Target, a phosphohydrolase from Pseudomonadota: MPDIEETKEWVGLLHAGQVDKTGAPYITHVMGVYERLCRLFPEAGIDVRLAALLHDTVEDCDISPDDLRARGYSENTIAIVEAVTIDPSDGFTYQQRMENLAATGPLAAVQVKVCDLMDNSDPVRLAKLPPERAQSLAKRYQRALEVMRKRLSRG

Starting minibinder: GLEEILDLDDLVYEVLEAMKNGEAARSMLERAIRETIRIIEKYGDDEKYAKLIEYFREKLEEFKKELKQ

Predicted structure:
Amino acid sequence: MPDIEETKEWVGLLHAGQVDKTGAPYITHVMGVYERLCRLFPEAGIDVRLAALLHDTVEDCDISPDDLRARGYSENTIAIVEAVTIDPSDGFTYQQRMENLAATGPLAAVQVKVCDLMDNSDPVRLAKLPPERAQSLAKRYQRALEVMRKRLSRG
Amino acid sequence: GLEEILDLDDLVYEVLEAMKNGEAARSMLERAIRETIRIIEKYGDDEKYAKLIEYFREKLEEFKKELKQ
């Protein structure tokens, strides 16, 4: 099973050249999500920490769950990544998907998604975007965070 | 791709909320109609988005009905 440092190296390669909405290197977002998970959920196990590093690989990097399995990641890590990956073929709107995750998803996936949403909604990052775009994204993330925080309060 | 779909989803959400509150301006509805048609025309034959496009066709008809009220 790949460890944290091996996984950091690999996702750095997978996201190489990718930029976020502000033009910053995408690996900065990936690392920010991981660091926030470790800070906010210090008791999160290795599978959850690995999933935070991997959380956009299936969505963005032409990586399948089978590719993760072949690399040696546990089924629990893969399940967390799958739970936070958008699959547009299912027909859910973004908010419906967030509500479904909060309602029935694994707690670990909710923890990863909260960290993802908090990094995406960082005011310093959003301030680099045109104001109308920043406001639209902030509203999307705030609605999603609201349902995730409700789930976290229930345990 | 997916980003354009999510941008429309944001717009649709905002307009539906405004309609619930009786605050949907004519210009807001006209913009939503134009953008929804554009996305349907661009992605309407892409099986990956087929279910989302069906949802957007449904919302398009709701916006048109509201504009005529």
């Amino acid at each position: 099973m790949p460890d944290i440092e091996e996984t950091k190296e690999w996702v750095g390669l997978l996201h190489a050249g990718q930029v976020d909405k502000t033009g910053a290197p995408y690996i900065t977002h990936v690392m920010g999500v991981y660091e926030r998970l470790c800070r906010l959920f210090p008791e999160a196990g290795i599978d959850v920490r690995l999933a935070a590093l991997l959380h956009d690989t299936v969505e963005d990097c032409d990586i399948s769950p089978d590719d993760l399995r072949a690399r040696g990641y546990s089924e629990n890590t893969i399940a967390i990544v799958e739970a936070v990956t958008i699959d547009p073929s299912d027909g859910f709107t973004y908010q419906q998907r967030m509500e479904n995750l909060a309602a029935t998803g694994p707690l670990a996936a909710v923890q990863v998604k909260v960290c993802d949403l908090m990094d995406n909604s960082d005011p310093v990052r959003l301030a680099k975007l045109p104001p109308e775009r920043a406001q639209s994204l902030a509203k999307r993330y705030q609605r999603a965070l609201e349902v995730m925080r409700k789930r976290l309060s229930r345990g | 791709g997916l980003e354009e779909i999510l941008d429309l989803d944001d717009l649709v959400y905002e307009v539906l909320e405004a309609m619930k509150n009786g605050e949907a301006a004519r210009s807001m509805l006209e913009r939503a109609i134009r953008e929804t048609i554009r996305i349907i025309e661009k992605y309407g034959d892409d099986e990956k988005y087929a279910k989302l496009i069906e949802y957007f066709r449904e919302k398009l008809e709701e916006f048109k009905k509201e504009l005529k009220q």

The site includes a target loop around Pro88 and Gly91, a helix beginning at Tyr94, and a basic patch containing Arg133, Arg140 and Arg143. All structures and effects on binding here are computed, not measured. Each step mutates the baseline, the best binder so far.

## Step 1

Binder Leu6, in helix 1, packs against target Tyr94; Arg31, in helix 2, has no steady contact. What does Leu6→Met/Arg31→His do?

Result: Computed binding goes down, and no reliable pose emerges. Flexible methionine may fit less well, but neither mutation is isolated.

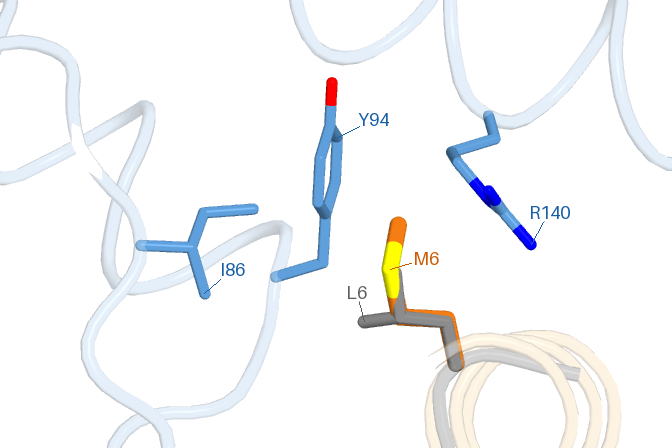
Leu6→Met near target Ile86, Tyr94 and Arg140, with the old side chain gray, the new orange and target residues blue. Only one of the repeated predictions is pictured each time, with dashes for its possible hydrogen bonds; the text goes by what most predictions agree on, which may be fewer bonds.

## Step 2

Glu3, in helix 1, forms salt bridges with target Lys21 and Arg133. How does Glu3→Gly fare?

Result: The variant is a poorer predicted binder, with uncertain placement. Glycine removes the charge and tends to loosen helices; either could matter.

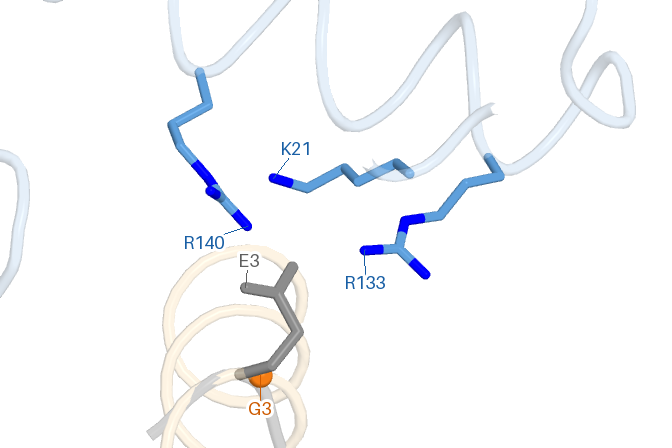
Glu3→Gly overlaid on the baseline pose, near target Lys21, Arg133 and Arg140.

## Step 3

Asp9, in helix 1, rests against target Thr93 and hydrogen-bonds to the Tyr94 backbone. What follows from Asp9→Ser?

Result: The calculation disfavors it and cannot settle on a pose. Shorter, neutral serine probably replaces that backbone bond poorly.

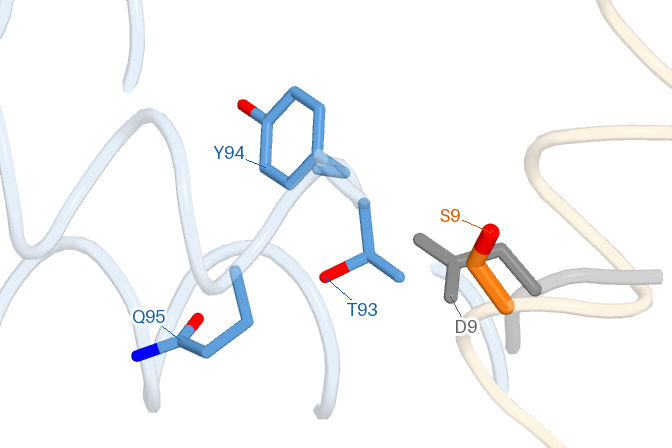
Asp9→Ser near target Thr93, Tyr94 and Gln95.

## Step 4

Leu6 touches target Tyr94, and Tyr55, in helix 3, touches target Thr93; Ala25 and Glu61 lack steady contacts. What about Leu6→Gln/Ala25→Ser/Tyr55→Lys/Glu61→Ala?

Result: Computed binding is essentially unchanged, and the baseline stays. Gln6 still meets Tyr94, while Lys55 hydrogen-bonds to the target's Gly91 backbone, perhaps offsetting contacts lost with target Pro88, Gln95 and Ser136.

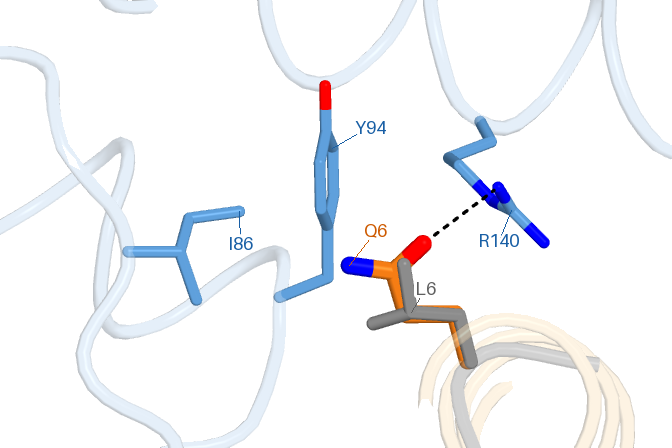
Leu6→Gln near target Ile86, Tyr94 and Arg140.

## Step 5

Glu3 pairs with target Lys21 and Arg133; Tyr13, in helix 1, lies against target Gln95 and Arg143. How does Glu3→Gln/Tyr13→Trp compare?

Result: It is predicted to destabilize the complex, leaving the pose unclear. Lost charge or the larger ring could be responsible.

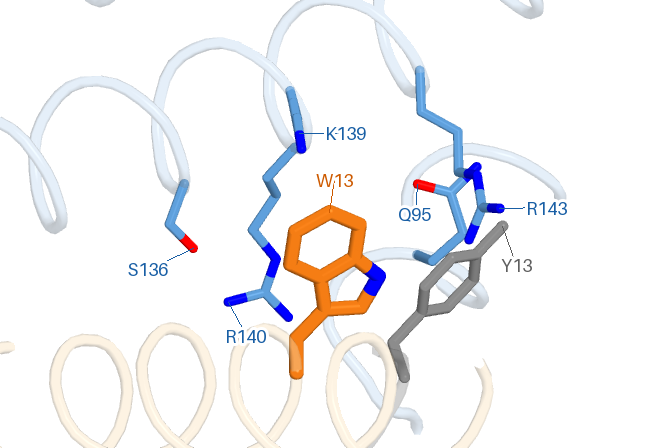
Tyr13→Trp near target Gln95, Ser136, Lys139, Arg140 and Arg143.

## Step 6

Leu11, in helix 1, has no steady target contact. What does Leu11→Ile do?

Result: Computed binding goes up, making this the baseline. Ile11 also stays off the target, but Glu3 now packs against target Lys21, and Leu6 against target Arg140. The branched side chain may subtly reposition helix 1.

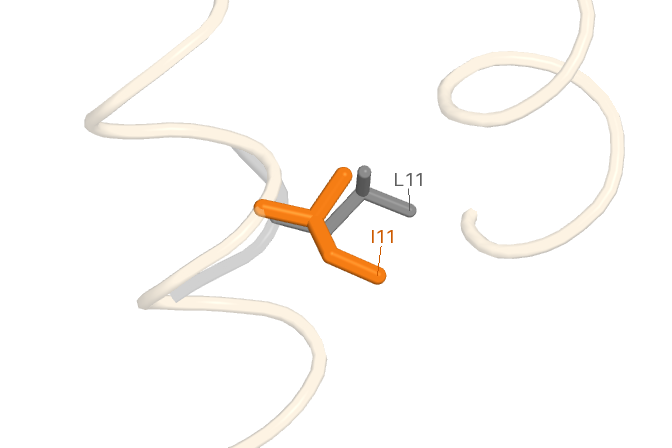
Leu11→Ile, with no target residue close enough to draw.

## Step 7

Tyr55 leans on target Thr93. What happens with Tyr55→Gln?

Result: This is a much poorer predicted binder, without a dependable pose. The ring's packing probably matters in these surroundings.

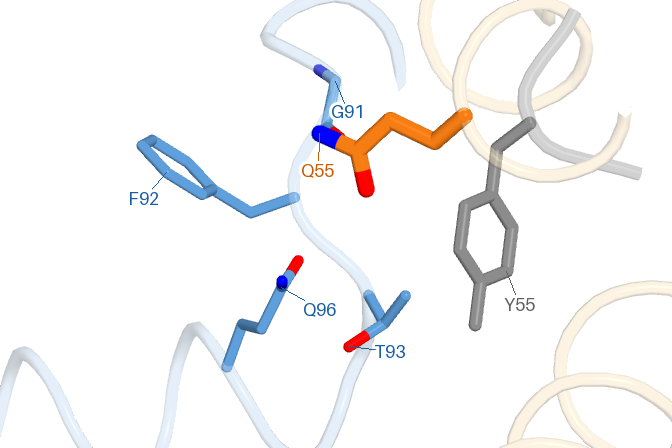
Tyr55→Gln near target Gly91, Phe92, Thr93 and Gln96.

## Step 8

Leu2, in helix 1, contacts target Ile86 and Pro88; Leu6 contacts target Tyr94 and Arg140. How does Leu2→Tyr/Leu6→Gln fare?

Result: The pair is favored by the calculation and carried forward. Tyr2 keeps leucine's partners, while Gln6 only grazes its own. Binder Glu14 loses a salt bridge to target Lys139, and Lys48 loses its Pro88 packing, so the contacts do not explain the gain.

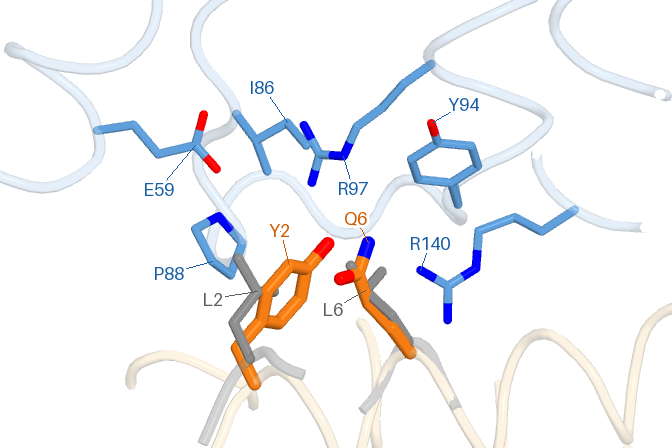
Leu2→Tyr/Leu6→Gln near target Glu59, Ile86, Pro88, Tyr94, Arg97 and Arg140.

## Step 9

Asp10, in helix 1, bonds with target Ser136, Arg140 and Arg143. Loop residue Lys48 makes a backbone bond to target Ser89, and Leu52, in helix 3, covers target Gly91. What about Asp10→Asn/Lys48→Leu/Leu52→Met?

Result: Computed binding drops sharply, and placement becomes uncertain. Neutralizing an aspartate that faces arginines is a plausible cause, though not isolated.

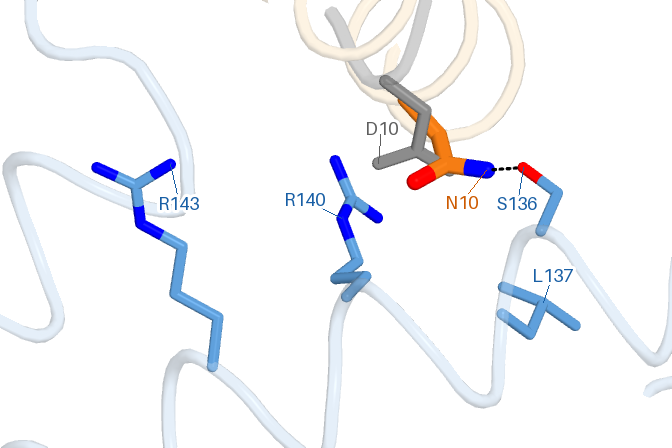
Asp10→Asn near target Ser136, Leu137, Arg140 and Arg143.

## Step 10

Tyr2 contacts target Ile86 and Pro88, and Gln6 grazes target Tyr94 and Arg140. Glu3 and Asp7 pair with target Arg133, Asp7 also with Arg140. What does Tyr2→Asp/Glu3→Arg/Gln6→Lys/Asp7→Glu do?

Result: The calculation strongly disfavors it and finds no trustworthy pose. Arg3 and Lys6 may be repelled by the basic patch, while Asp2 would suit its nonpolar partners poorly.

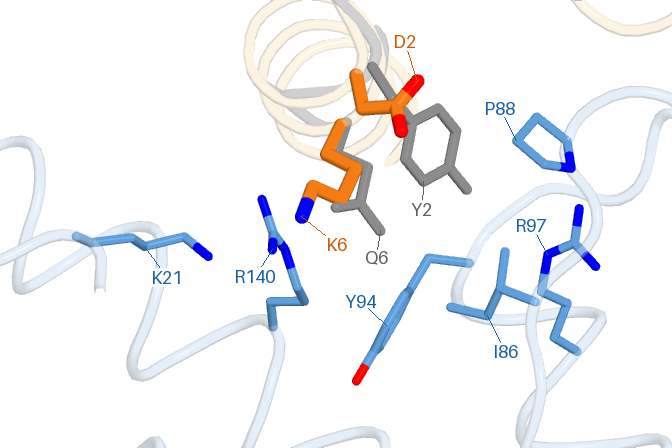
Tyr2→Asp/Gln6→Lys overlaid on the baseline pose, near target Lys21, Ile86, Pro88, Tyr94, Arg97 and Arg140.

## Step 11

Tyr2, Gln6 and Asp7 retain those contacts, and Leu52 covers target Gly91. How does Tyr2→Trp/Gln6→Asp/Asp7→Asn/Leu52→Ile compare?

Result: It is predicted to destabilize the complex greatly. Trp2 keeps only target Pro88, and Ile52 shifts to target Thr93. Asp6's backbone and Asn7 hydrogen-bond to target Arg140, but position 7's salt bridges vanish, as does Asp9's bond to the target's Tyr94 backbone. These losses probably outweigh the new contacts.

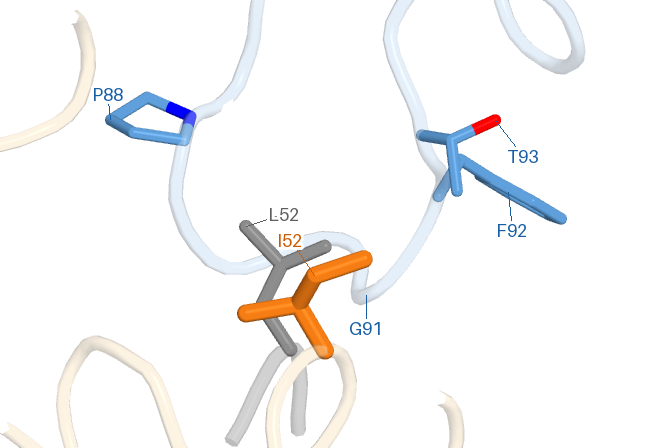
Leu52→Ile near target Pro88, Gly91, Phe92 and Thr93.

## Step 12

Tyr55 still rests on target Thr93. How does Tyr55→Gln fare with Tyr2 and Gln6 present?

Result: Computed binding goes down. Gln55 hydrogen-bonds to the target's Gly91 backbone, apparently too little to repay the lost ring packing and Asp9's lost bond to target Tyr94.

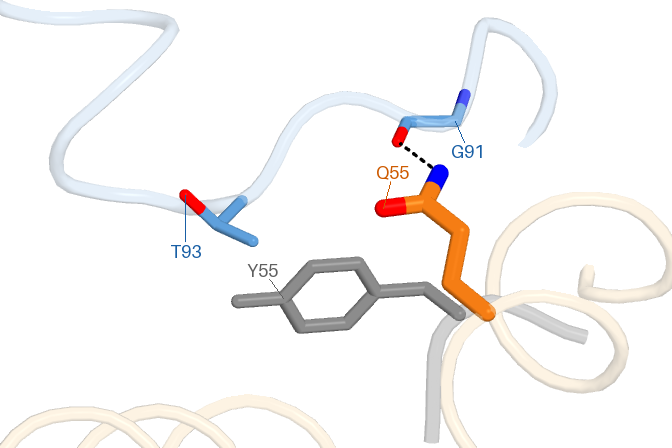
Tyr55→Gln near target Gly91 and Thr93.

## Step 13

Tyr2 and Leu52 touch the target loop, Tyr13 meets target Gln95 and Arg143, and Glu14 pairs with Arg143. What follows from Tyr2→Met/Tyr13→Asn/Glu14→Ala/Leu52→Tyr?

Result: The variant is a far poorer predicted binder, with no settled pose. Removing both ring and charge beside Arg143 may be costly, though the other mutations could contribute.

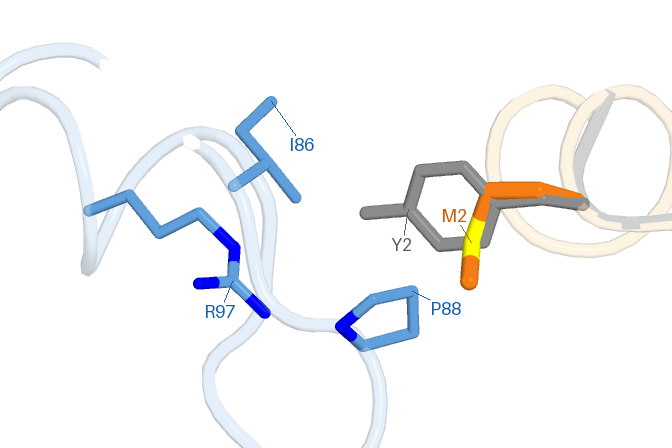
Tyr2→Met overlaid on the baseline pose, near target Ile86, Pro88 and Arg97.

## Step 14

Glu3 pairs with target Arg133, Gln6 brushes target Tyr94 and Arg140, and Asp9 and Lys48 bond to the target backbone. What about Glu3→Arg/Gln6→Val/Asp9→Asn/Lys48→Ile?

Result: It is heavily disfavored by the calculation, and its pose is unresolved. Charge reversal at position 3 and neutralization at position 9 are plausible culprits.

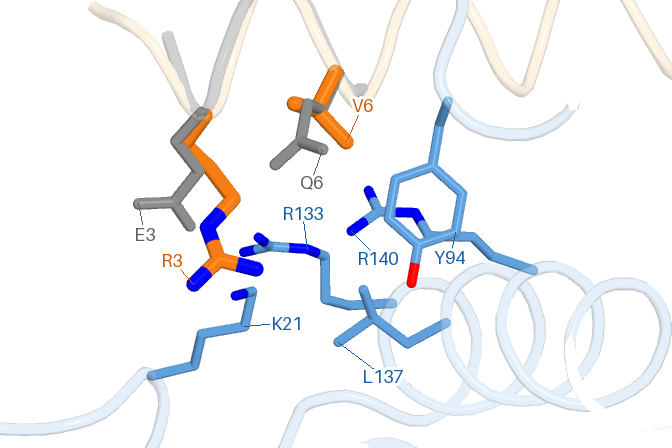
Glu3→Arg/Gln6→Val overlaid on the baseline pose, near target Lys21, Tyr94, Arg133, Leu137 and Arg140.

## Step 15

Ile37, in helix 2, has no steady contact; Tyr55 touches target Thr93. What does Ile37→Glu/Tyr55→Gln do?

Result: Computed binding falls. Gln55 again bonds to the target's Gly91 backbone, Lys48 regains target Pro88, and Glu37 stays off the interface. These contacts seemingly do not replace the ring.

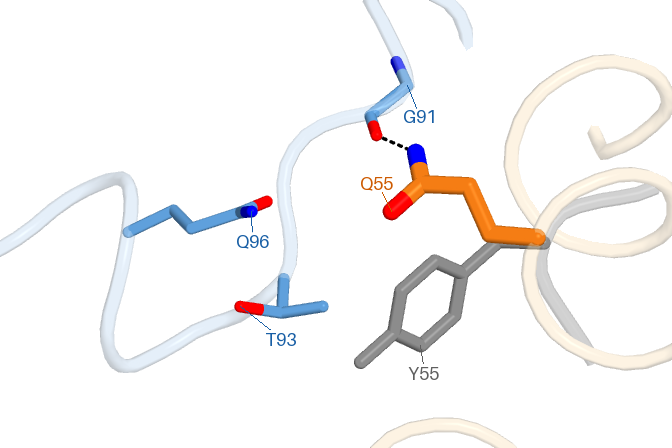
Tyr55→Gln near target Gly91, Thr93 and Gln96.

## Step 16

Val12, in helix 1, and Phe56, in helix 3, lack steady contacts; Tyr55 touches target Thr93. How does Val12→Leu/Tyr55→Gln/Phe56→Tyr compare?

Result: It is predicted to stabilize the complex and becomes the baseline. Gln55 hydrogen-bonds to target Gln96 as well as the Gly91 backbone. Leu52 now packs against target Thr93, which Tyr56 grazes. Since Gln55 alone is disfavored, Leu12, Tyr56 or both probably create a setting that suits it.

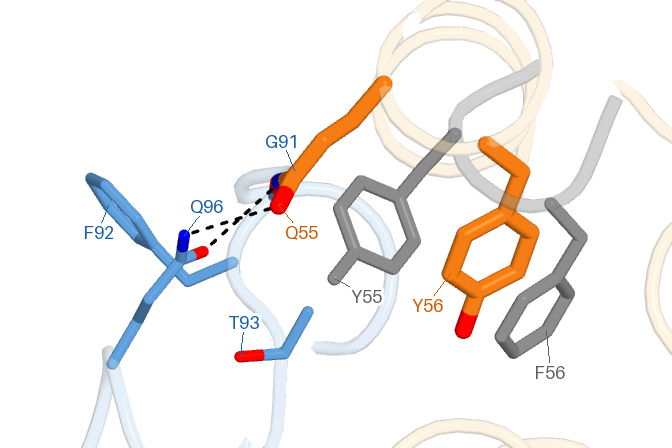
Tyr55→Gln/Phe56→Tyr near target Gly91, Phe92, Thr93 and Gln96.

## Step 17

Tyr13 meets target Gln95 and Arg143, Gln55 bonds to target Gly91 and Gln96, and Tyr56 grazes target Thr93. What happens with Tyr13→Phe/Gln55→Tyr/Tyr56→Phe?

Result: Computed binding goes down steeply. Phe13 keeps its partners, Tyr55 returns to Thr93, and Phe56 loses contact. Glu14 trades target Arg143 for Lys139. Losing Gln55's bonds or Tyr13's hydroxyl may contribute.

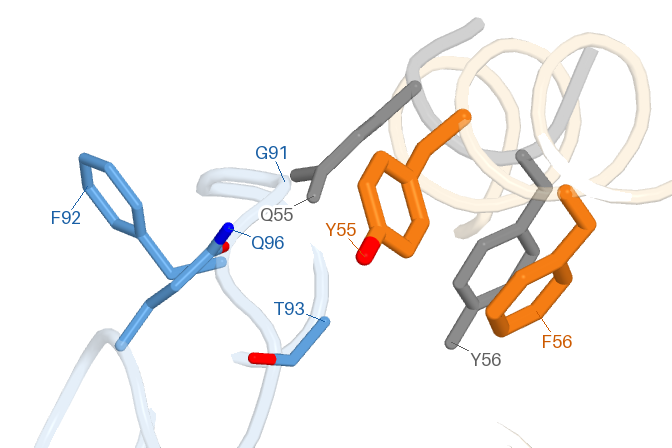
Gln55→Tyr/Tyr56→Phe near target Gly91, Phe92, Thr93 and Gln96.

## Step 18

Tyr2 contacts target Ile86 and Pro88 and now hydrogen-bonds to target Arg97. Binder Leu8, Glu41 and Lys59, one in each helix, lack steady contacts. How does Tyr2→Leu/Leu8→Phe/Glu41→Ala/Lys59→Ala fare?

Result: This is a better predicted binder and is kept. Leu2 only brushes target Glu59, Ile86 and Pro88, while Gln6 gains packing against target Tyr94 and a backbone bond to target Arg140. The other mutations stay off the interface but may adjust the binder's fold.

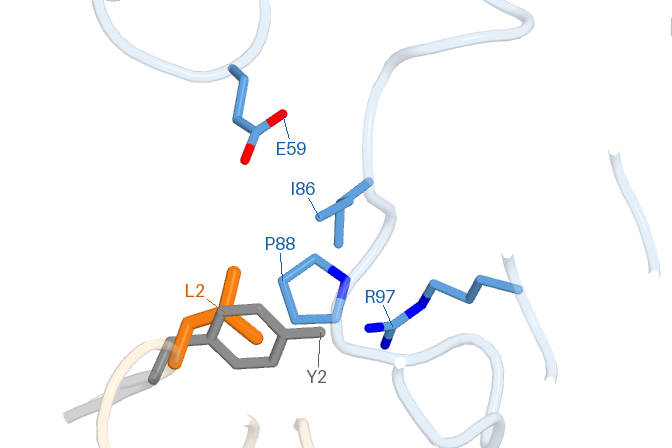
Tyr2→Leu near target Glu59, Ile86, Pro88 and Arg97.

## What the target wants

The best design comes from step 18: GLEEIQDFDDILYEVLEAMKNGEAARSMLERAIRETIRIIAKYGDDEKYAKLIEQYREALEEFKKELKQ

It is a far better predicted binder than the start, with a confidently modelled interface.

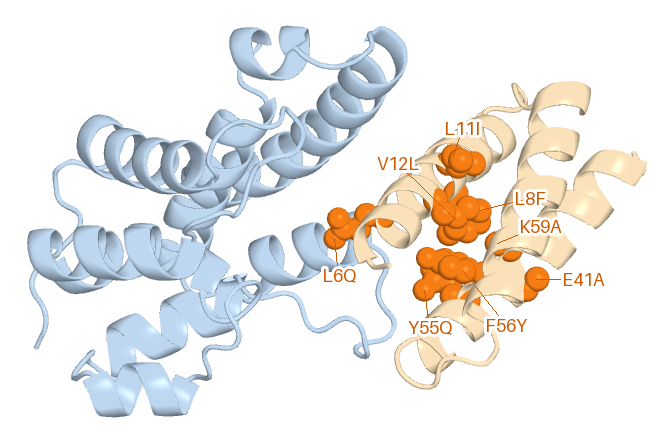
The final complex, with the target pale blue, the binder pale orange and side chains differing from the start as orange spheres.

The predictions favor an acidic face on binder helix 1: Glu3, Asp7, Asp10 and Glu14 pair with the target's Arg133, Arg140 and Arg143 patch. Asp9 grips the target's Tyr94 backbone, Gln6 meets its side chain, and Tyr13 lies against target Gln95 and Arg143.

Along the target loop, they favor packing from Lys48, Lys51 and Leu52, plus hydrogen bonds from Gln55 when Leu12 and Tyr56 accompany it. Position 2 accepts leucine or tyrosine, and changes away from the interface, such as Ile11, can help.

They argue against removing or reversing helix 1's interface charges, replacing Tyr13, or introducing Gln55 alone, although much of the evidence on the charges and all of it on Tyr13 comes from combined mutations.